Side-chain substitutions in a minibinder against a DUF4304 domain-containing protein

The site on this DUF4304 domain-containing protein from Bacteroidota poses a mixed chemical problem. A binder must satisfy the backbone hydrogen bonds of an exposed strand edge, cover nonpolar side chains on a neighbouring helix and loop, and accommodate the charged residues around them. All structures and binding outcomes described here are computational predictions, and none comes from an assay.

Target sequence: MPIVRRSEQKRQTLEDFYREFVPKSEDTFEDVGTPMLEVLKFLNTSFKNTVIYGLTSHTHLLLFNNDKSDKFYILIAGYQSEYYNEFIIEYVIPEDKRPWEDAVIKGRTRELEDLKKMIIISMIESGGWKDNPELEICFKKYKS

Starting design, a 79-residue minibinder: MRTRLIIFEADIPLTGDEEENKRRIEEIRKFQYDIGIKILEGIDESDYTVVVESEIRRLASSPDPDNVILILRFYFIEQ

Folding the sequences together gives this model.
């Protein structure tokens, strides 16, 4: 039960939301649903005890460490086009390290395996999941 | 030969203080680089050549303090 949709969007699970974006015909050139469902699968299989709250803004997935905060820590977007996958991840630099208010770092890759590493690193570097043994174990697994 | 590419970007708001602008750019470059290095720690360097490239772009819209985009690219060139 690691990733849960925030209560303000509780009418629909994250999985049901992204499933609606999976193309129903082969005429569709862009697929947001499939890659984002893979992101959800990764989060749900990588964590057993860590609580991650998800909120959707358009098709972007925002990750929070609690249900009530206005502060998200990570933004994830992905799509599959006719020619390639494109993944984007953003995280907000922690307040004590940021060179200006709301400083963020955006990363891009075409590889899901790179995105998985980037998600784990971003969870650590954003400071949203401090002192988390499960996250540290996950990080060590992806370093090898 | 296959090349993987990881790109980091940051939209850096500039101020009227050039020393502050320099500090912002350098600190963000350091964060981008540190993240990239962490991604690389699991890669066997004998299997890849890694090239790192940095670029600053200006948005061409205004004469006032503008944002610049700091781009850091990591190319992984498989051998």
């Amino acid at each position: 039960m690691p990733i849960v949709r925030r209560s303000e969007q509780k009418r629909q699970t994250l999985e049901d939301f992204y499933r609606e974006f999976v193309p129903k015909s082969e005429d569709t050139f862009e697929d947001v649903g499939t890659p984002m469902l893979e992101v959800l699968k990764f989060l749900n299989t990588s964590f057993k005890n860590t609580v991650i709250y998800g909120l959707t803004s358009h098709t972007h997935l925002l990750l929070f460490n609690n249900d009530k905060s206005d502060k998200f820590y990570i933004l994830i977007a992905g799509y599959q086009s006719e020619y390639y996958n494109e993944f984007i991840i953003e995280y907000v630099i922690p307040e004590d390290k940021r060179p200006w208010e709301d400083a963020v770092i955006k990363g891009r890759t075409r590889e899901l395996e790179d995105l998985k590493k980037m998600i784990i690193i971003s969870m650590i570097e954003s400071g949203g999941w401090k002192d988390n043994p499960e996250l540290e174990i996950c990080f060590k697994k992806y370093k090898s | 030969m296959r090349t993987r590419l990881i790109i980091f970007e940051a939209d850096i708001p500039l101020t009227g203080d050039e020393e502050e602008n320099k500090r912002r750019i350098e600190e963000i470059r350091k964060f981008q680089y540190d993240i990239g290095i962490k991604i690389l720690e699991g890669i066997d360097e004998s299997d890849y050549t890694v090239v790192v490239e940095s670029e600053i772009r200006r948005l061409a819209s205004s004469p006032d303090p503008d944002n610049v985009i700091l781009i850091l690219r990591f190319y992984f060139i498989e051998q």

The binder's first strand pairs with the target's strand edge, with I7 and E9 making backbone hydrogen bonds to target R108 and K106. Its first helix runs from the target loop at P99 and W100, across I105, to the target helix bearing M118 and I121. Each trial is built on and compared with the reference, the best design so far, which is initially the starting design.

Trial 1 combines L5I, E27S and R29K, and the computed reading is probably no real difference in affinity. Binder position 5 only grazes target R108 and T109 with either side chain, and position 29 has no lasting contact. Serine at 27 still rests against target P99, suggesting that this contact does not require glutamate.

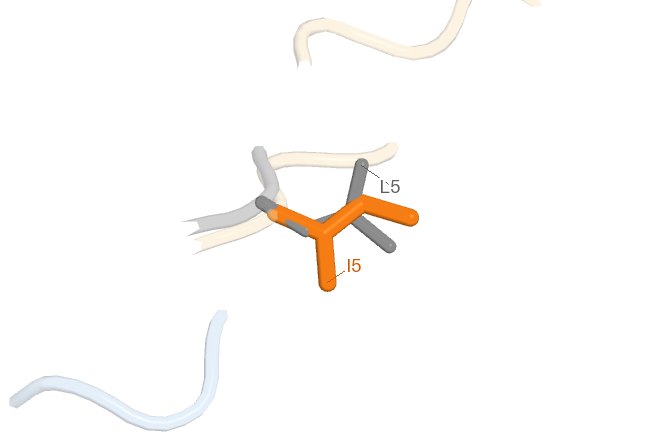
Close-up of L5I, with the old side chain gray and the new one orange; target residues, blue in other close-ups, are too distant to be drawn. Here and below, any dashes link polar atoms that lie close in one sampled model; the discussion ignores those that don't recur across predictions.

Trial 2 makes I39F, which for this binder is predicted to be binding-neutral. Isoleucine on the binder helix touches target M118 and I121. Phenylalanine keeps both, reaches target D114 and K117, and forms a backbone hydrogen bond to K117. The broader contact brings no evident advantage, and I39 stays.

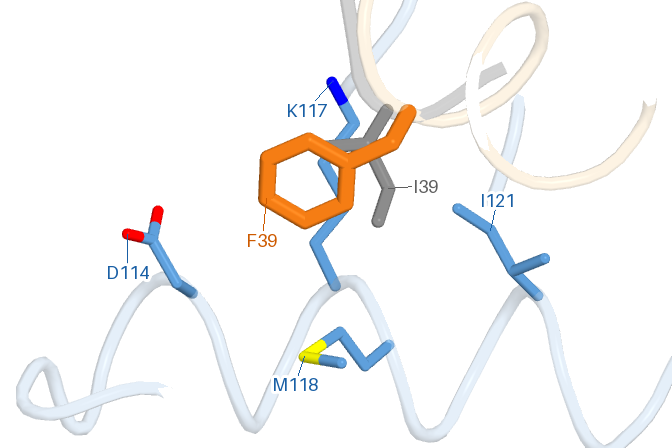
Close-up of I39F with target D114, K117, M118 and I121.

In trial 3, I6Q, R23V and F31V together sharply lower predicted binding. Glutamine at 6 adds a hydrogen bond to target D114 but places a polar group beside M118. Valine at 23 loses arginine's hydrogen bond to the target P99 backbone, and valine at 31 keeps target I105 while giving up I93 and K97. The shortened helix side chains plausibly contribute, although no substitution is isolated.

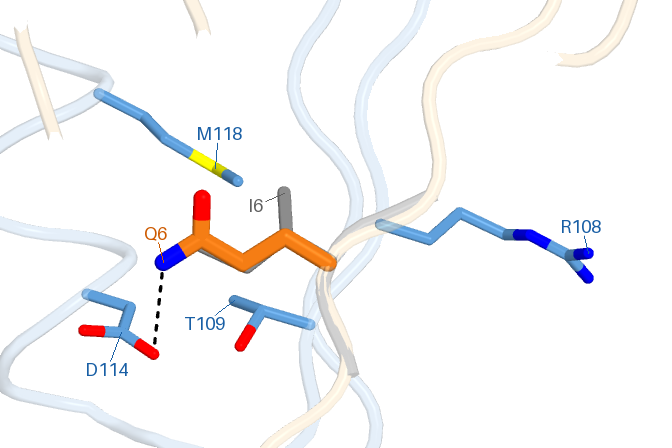
Close-up of I6Q with target R108, T109, D114 and M118.

Trial 4 makes I35F, and the computed reading is a probable gain in affinity. Isoleucine at this helix position lies against target Y91, I105 and I121. Phenylalanine retains these and extends to M118, although binder I39 loses touch with target I121. The larger ring likely fills the nonpolar space between the target's strands and helix more completely. This design becomes the reference.

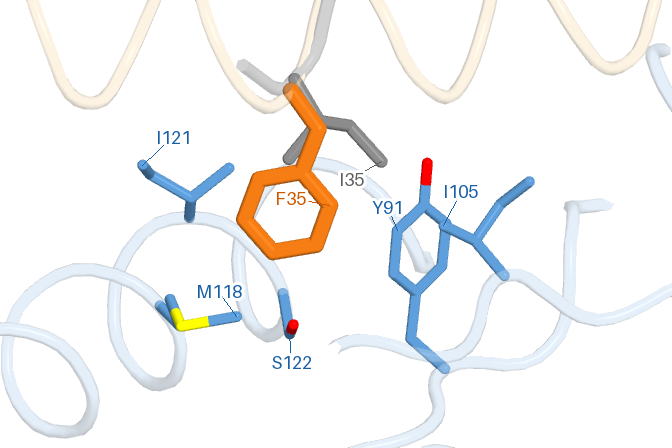
Close-up of I35F with target Y91, I105, M118, I121 and S122.

Trial 5 introduces K38M, which is modelled as binding-neutral. Lysine on the binder helix lies along target I121 and F139 and forms a salt bridge with E125. Methionine touches I121 and E125 without the charge pairing, while binder G42 gains a backbone hydrogen bond with target K143. The salt bridge appears dispensable or compensated, and K38 stays.

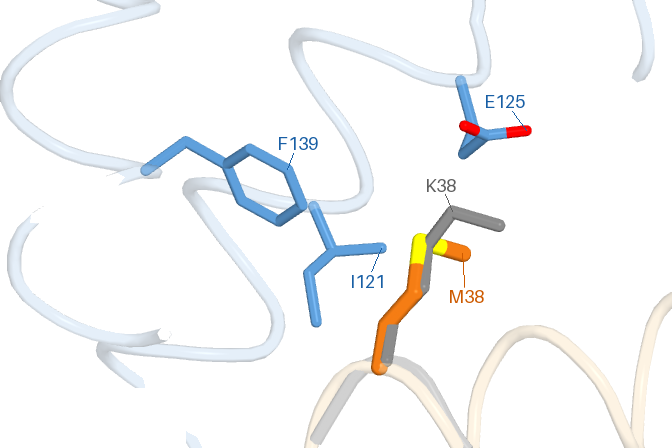
Close-up of K38M with target I121, E125 and F139.

In trial 6, F31L keeps predicted binding steady. Phenylalanine on the binder helix meets target I93, K97 and I105, whereas leucine holds the isoleucines alone. Covering those nonpolar residues may be the main job of this position. The reference keeps F31.

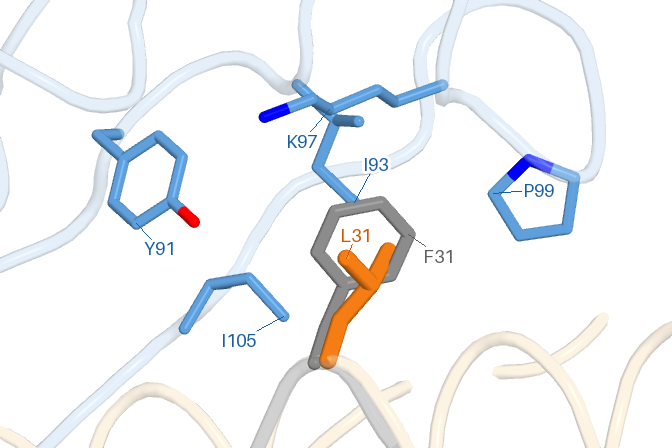
Close-up of F31L with target Y91, I93, K97, P99 and I105.

Trial 7 combines L5I, I7F and F31L, and the computed reading is a probable loss in affinity. Binder position 5 remains peripheral, and position 7 keeps its backbone pairing and packing with target R108. Leucine at 31 now touches target I93 and P99, leaving K97 and I105. Since L5I and F31L each appear in a neutral trial, I7F or the combination may be responsible.

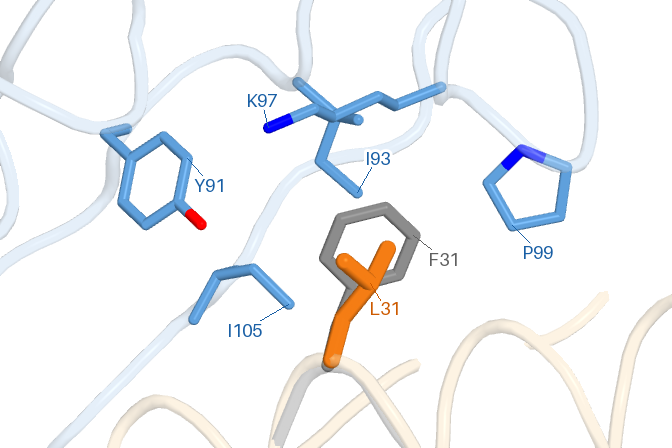
Close-up of F31L with target I93, K97, P99 and I105 among the residues drawn.

Trial 8 makes P13F, I28Y and F35L, which are predicted to hinder binding severely. In the reference, binder P13 touches target W100, binder I28 sits against target P99, W100 and I105, and binder F35 spans target Y91, I105, M118 and I121. The variant cannot be placed reliably on the target, so its contacts are unknown. Crowding near W100 and loss of the ring at 35 are both possible causes.

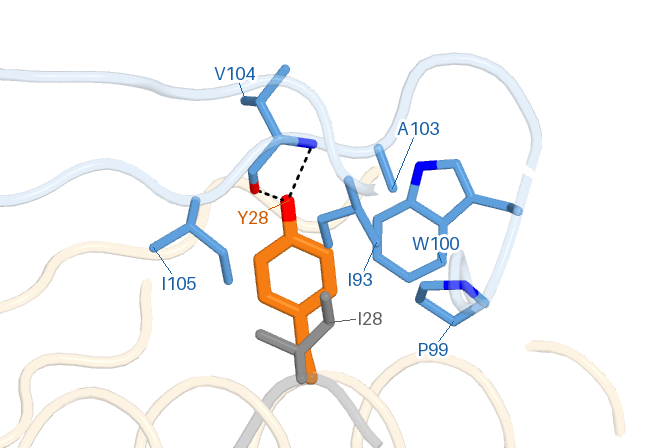
Close-up of I28Y with target I93, P99, W100, A103, V104 and I105.

In trial 9, P13V, R23E and G42D lower predicted binding. Valine at 13 still meets target W100, and aspartate at loop position 42 gains a salt bridge with target K117. Glutamate at 23, however, cannot donate arginine's hydrogen bond to the target P99 backbone, and binder R4, I6 and E27 each lose some packing. These losses may outweigh the new charge pair.

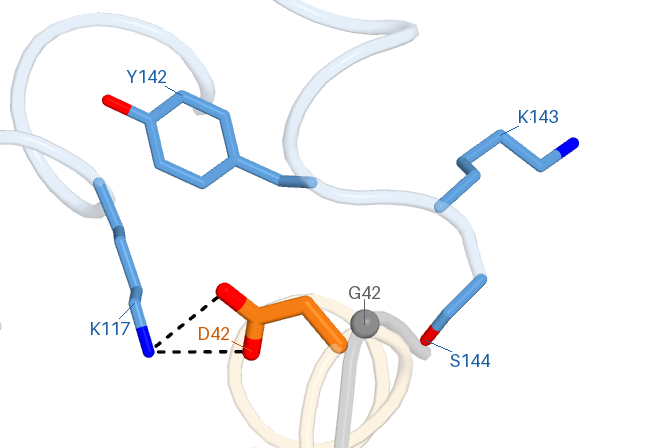
Close-up of G42D with target K117, Y142, K143 and S144.

Trial 10 makes I28R alone, and the computed reading is probably a large loss in affinity. Isoleucine nestles against target P99, W100 and I105, whereas the arginine variant has no dependable bound arrangement. Here the effect belongs to a single substitution. A long, charged side chain is presumably hard to accommodate in this compact nonpolar recess.

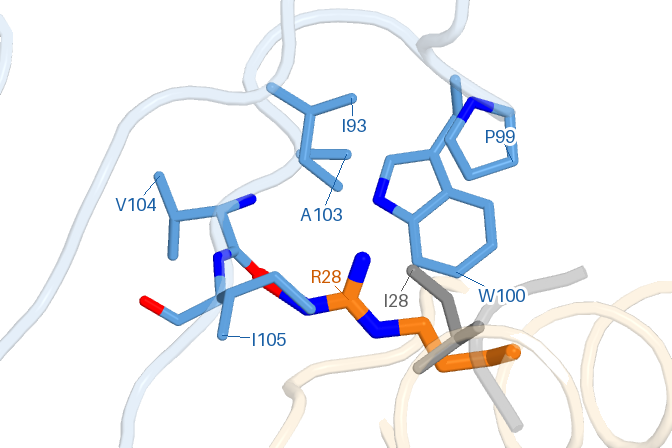
Close-up of I28R with target I93, P99, W100, A103, V104 and I105.

Trial 11 introduces E41A, which for this binder is expected to be binding-neutral. This loop residue lies against target K143 as either glutamate or alanine, so its carboxylate seems to add little. The reference keeps E41.

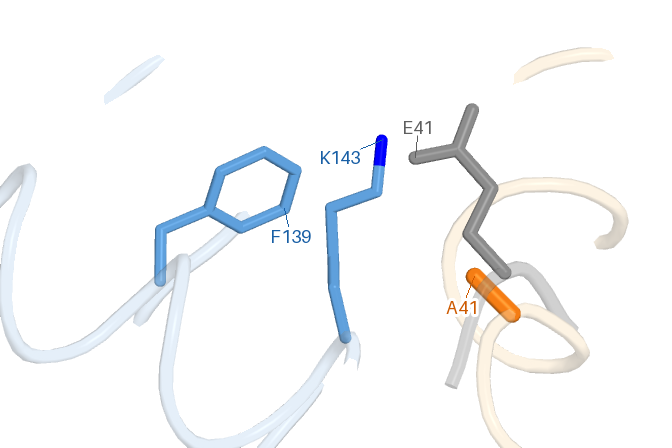
Close-up of E41A with target F139 and K143.

In trial 12, R4K, I28W and G42E greatly lower predicted binding. Lysine at 4 preserves the salt bridge with target D114 but leaves E111. Tryptophan at 28 gains a hydrogen bond to the target V104 backbone and loses P99. Glutamate at 42 pairs with target K117 but approaches the like charge of D114. Binder I6 also loses target D114 and M118. Bulk at 28, repulsion at 42, or both may disturb the fit.

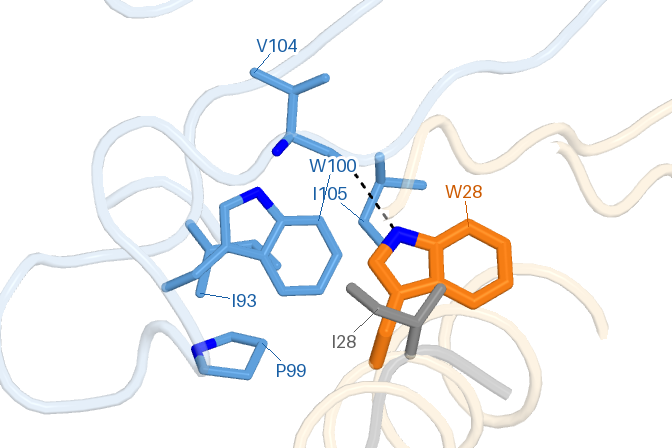
Close-up of I28W with target I93, P99, W100, V104 and I105.

Trial 13 makes E41Q, and the computed reading is probably no real difference. Glutamine touches target K143 as glutamate does. Together with the alanine result, this suggests that neither charge nor length matters much at this loop position, and E41 again stays.

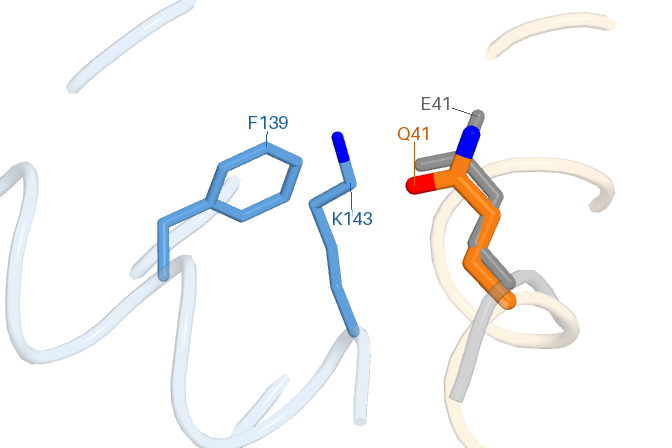
Close-up of E41Q with target F139 and K143.

Trial 14 combines E9D, I28V and F31M, which are modelled as binding-neutral. Aspartate at 9 preserves the backbone pairing with target K106 and the salt bridge with R108. Valine at 28 keeps only target W100, while methionine at 31 retains target I93, K97 and I105. A slightly smaller aliphatic residue thus appears tolerable at 28. The reference is unchanged.

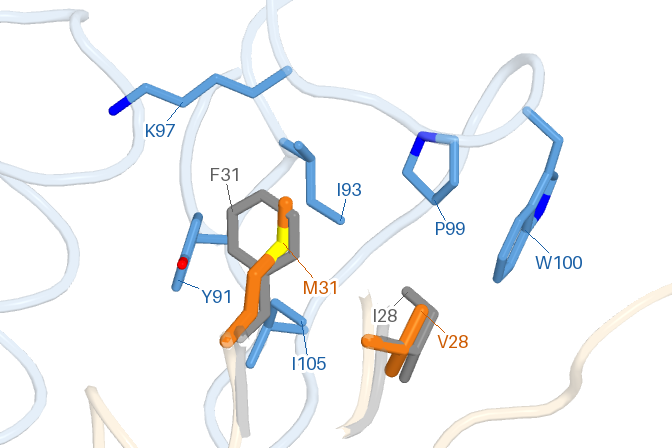
Close-up of F31M and I28V with target Y91, I93, K97, P99, W100 and I105.

In trial 15, I7Y, E27A and I39F raise predicted binding. Tyrosine at 7 keeps the backbone pairing and packing with target R108, whose guanidinium group could suit an aromatic neighbour. Alanine at 27 still touches target P99 and generally favors a helix. Phenylalanine at 39 extends its packing beyond target M118 to D114, K117 and I121, while binder F35 exchanges target I105 for S122. I39F alone is neutral in the starting design, so the gain may come from its companions or from pairing with F35. All three substitutions enter the reference.

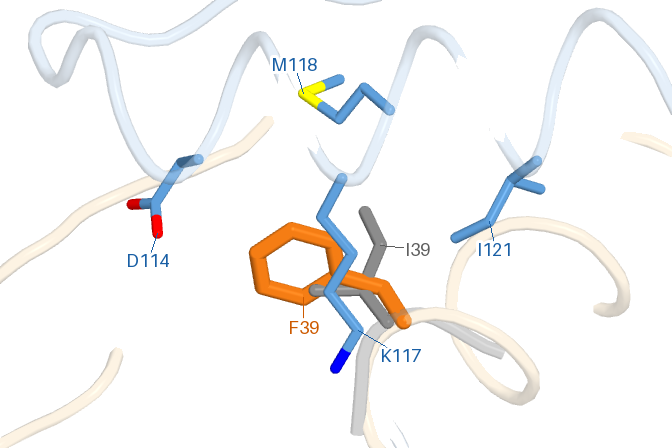
Close-up of I39F with target D114, K117, M118 and I121.

Trial 16 makes S61V, and the computed reading is probably no real difference in affinity. Neither side chain at this binder loop position makes persistent contact with the target, which fits the outcome. The reference keeps S61.

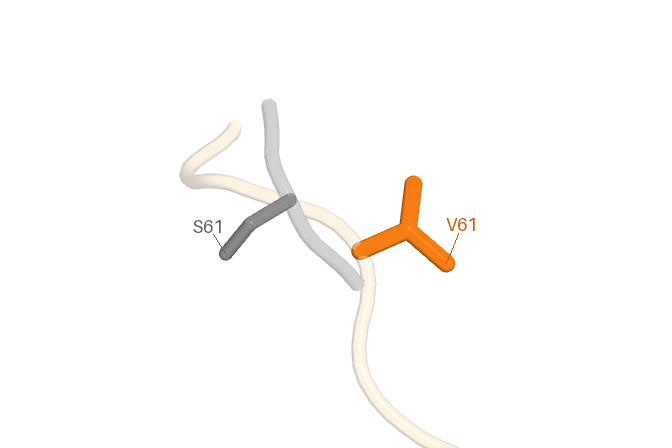
Close-up of S61V, with no target residue near enough to be drawn.

Trial 17 combines I6V, Y7F and I12V, which are predicted to hinder binding. These strand positions keep their target partners: D114 and M118 for position 6, R108 for 7 and W100 for 12. The contacts therefore do not explain the loss. The valines may cover less surface, or the tyrosine hydroxyl may matter. Phenylalanine at 7 also accompanies the loss in trial 7, but is never tested alone.

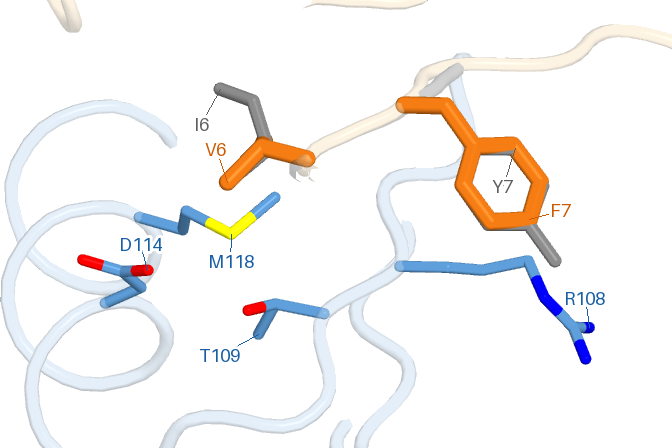
Close-up of I6V and Y7F with target R108, T109, D114 and M118.

The best design overall is that of trial 15, which carries I7Y, E27A, I35F and I39F. It is predicted to bind far better than the starting design, and its interface is modelled with confidence.

Final sequence: MRTRLIYFEADIPLTGDEEENKRRIEAIRKFQYDFGIKFLEGIDESDYTVVVESEIRRLASSPDPDNVILILRFYFIEQ

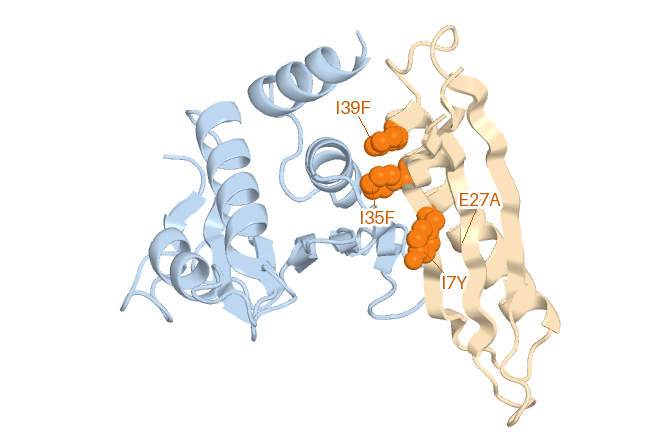
The whole final complex, with the target pale blue, the binder pale orange and the side chains that differ from the start as orange spheres.

The predictions favor a binder that pairs a strand with target K106 to R108 and lays a nonpolar helix face alongside it. On that face, the clearest preferences are phenylalanine at binder position 35, against target Y91, M118 and I121, and a compact aliphatic residue at 28, beside target P99 and W100. Position 31 accepts a sizeable hydrophobic residue such as phenylalanine or methionine, or leucine as a lone substitution. Phenylalanine at 39, tyrosine at 7 and alanine at 27 are favored as a group. The best design also retains I6 and F8 against target M118, I12 and P13 against target W100, and R23 as a hydrogen-bond donor to the target P99 backbone. A positive residue at binder position 4 and an acidic one at 9 complement target D114 and R108.

The predictions argue most directly against arginine at 28. Large aromatics at 28, replacement of P13 or R23, acidic residues at 42, phenylalanine at 7, glutamine at 6, leucine at 35 and valine at 6, 12 or 31 also warrant caution, although each is seen only in combination. The substitutions tried at 38, 41 and 61 leave predicted binding about the same, and added salt bridges at the rim do not rescue designs that lose contacts elsewhere.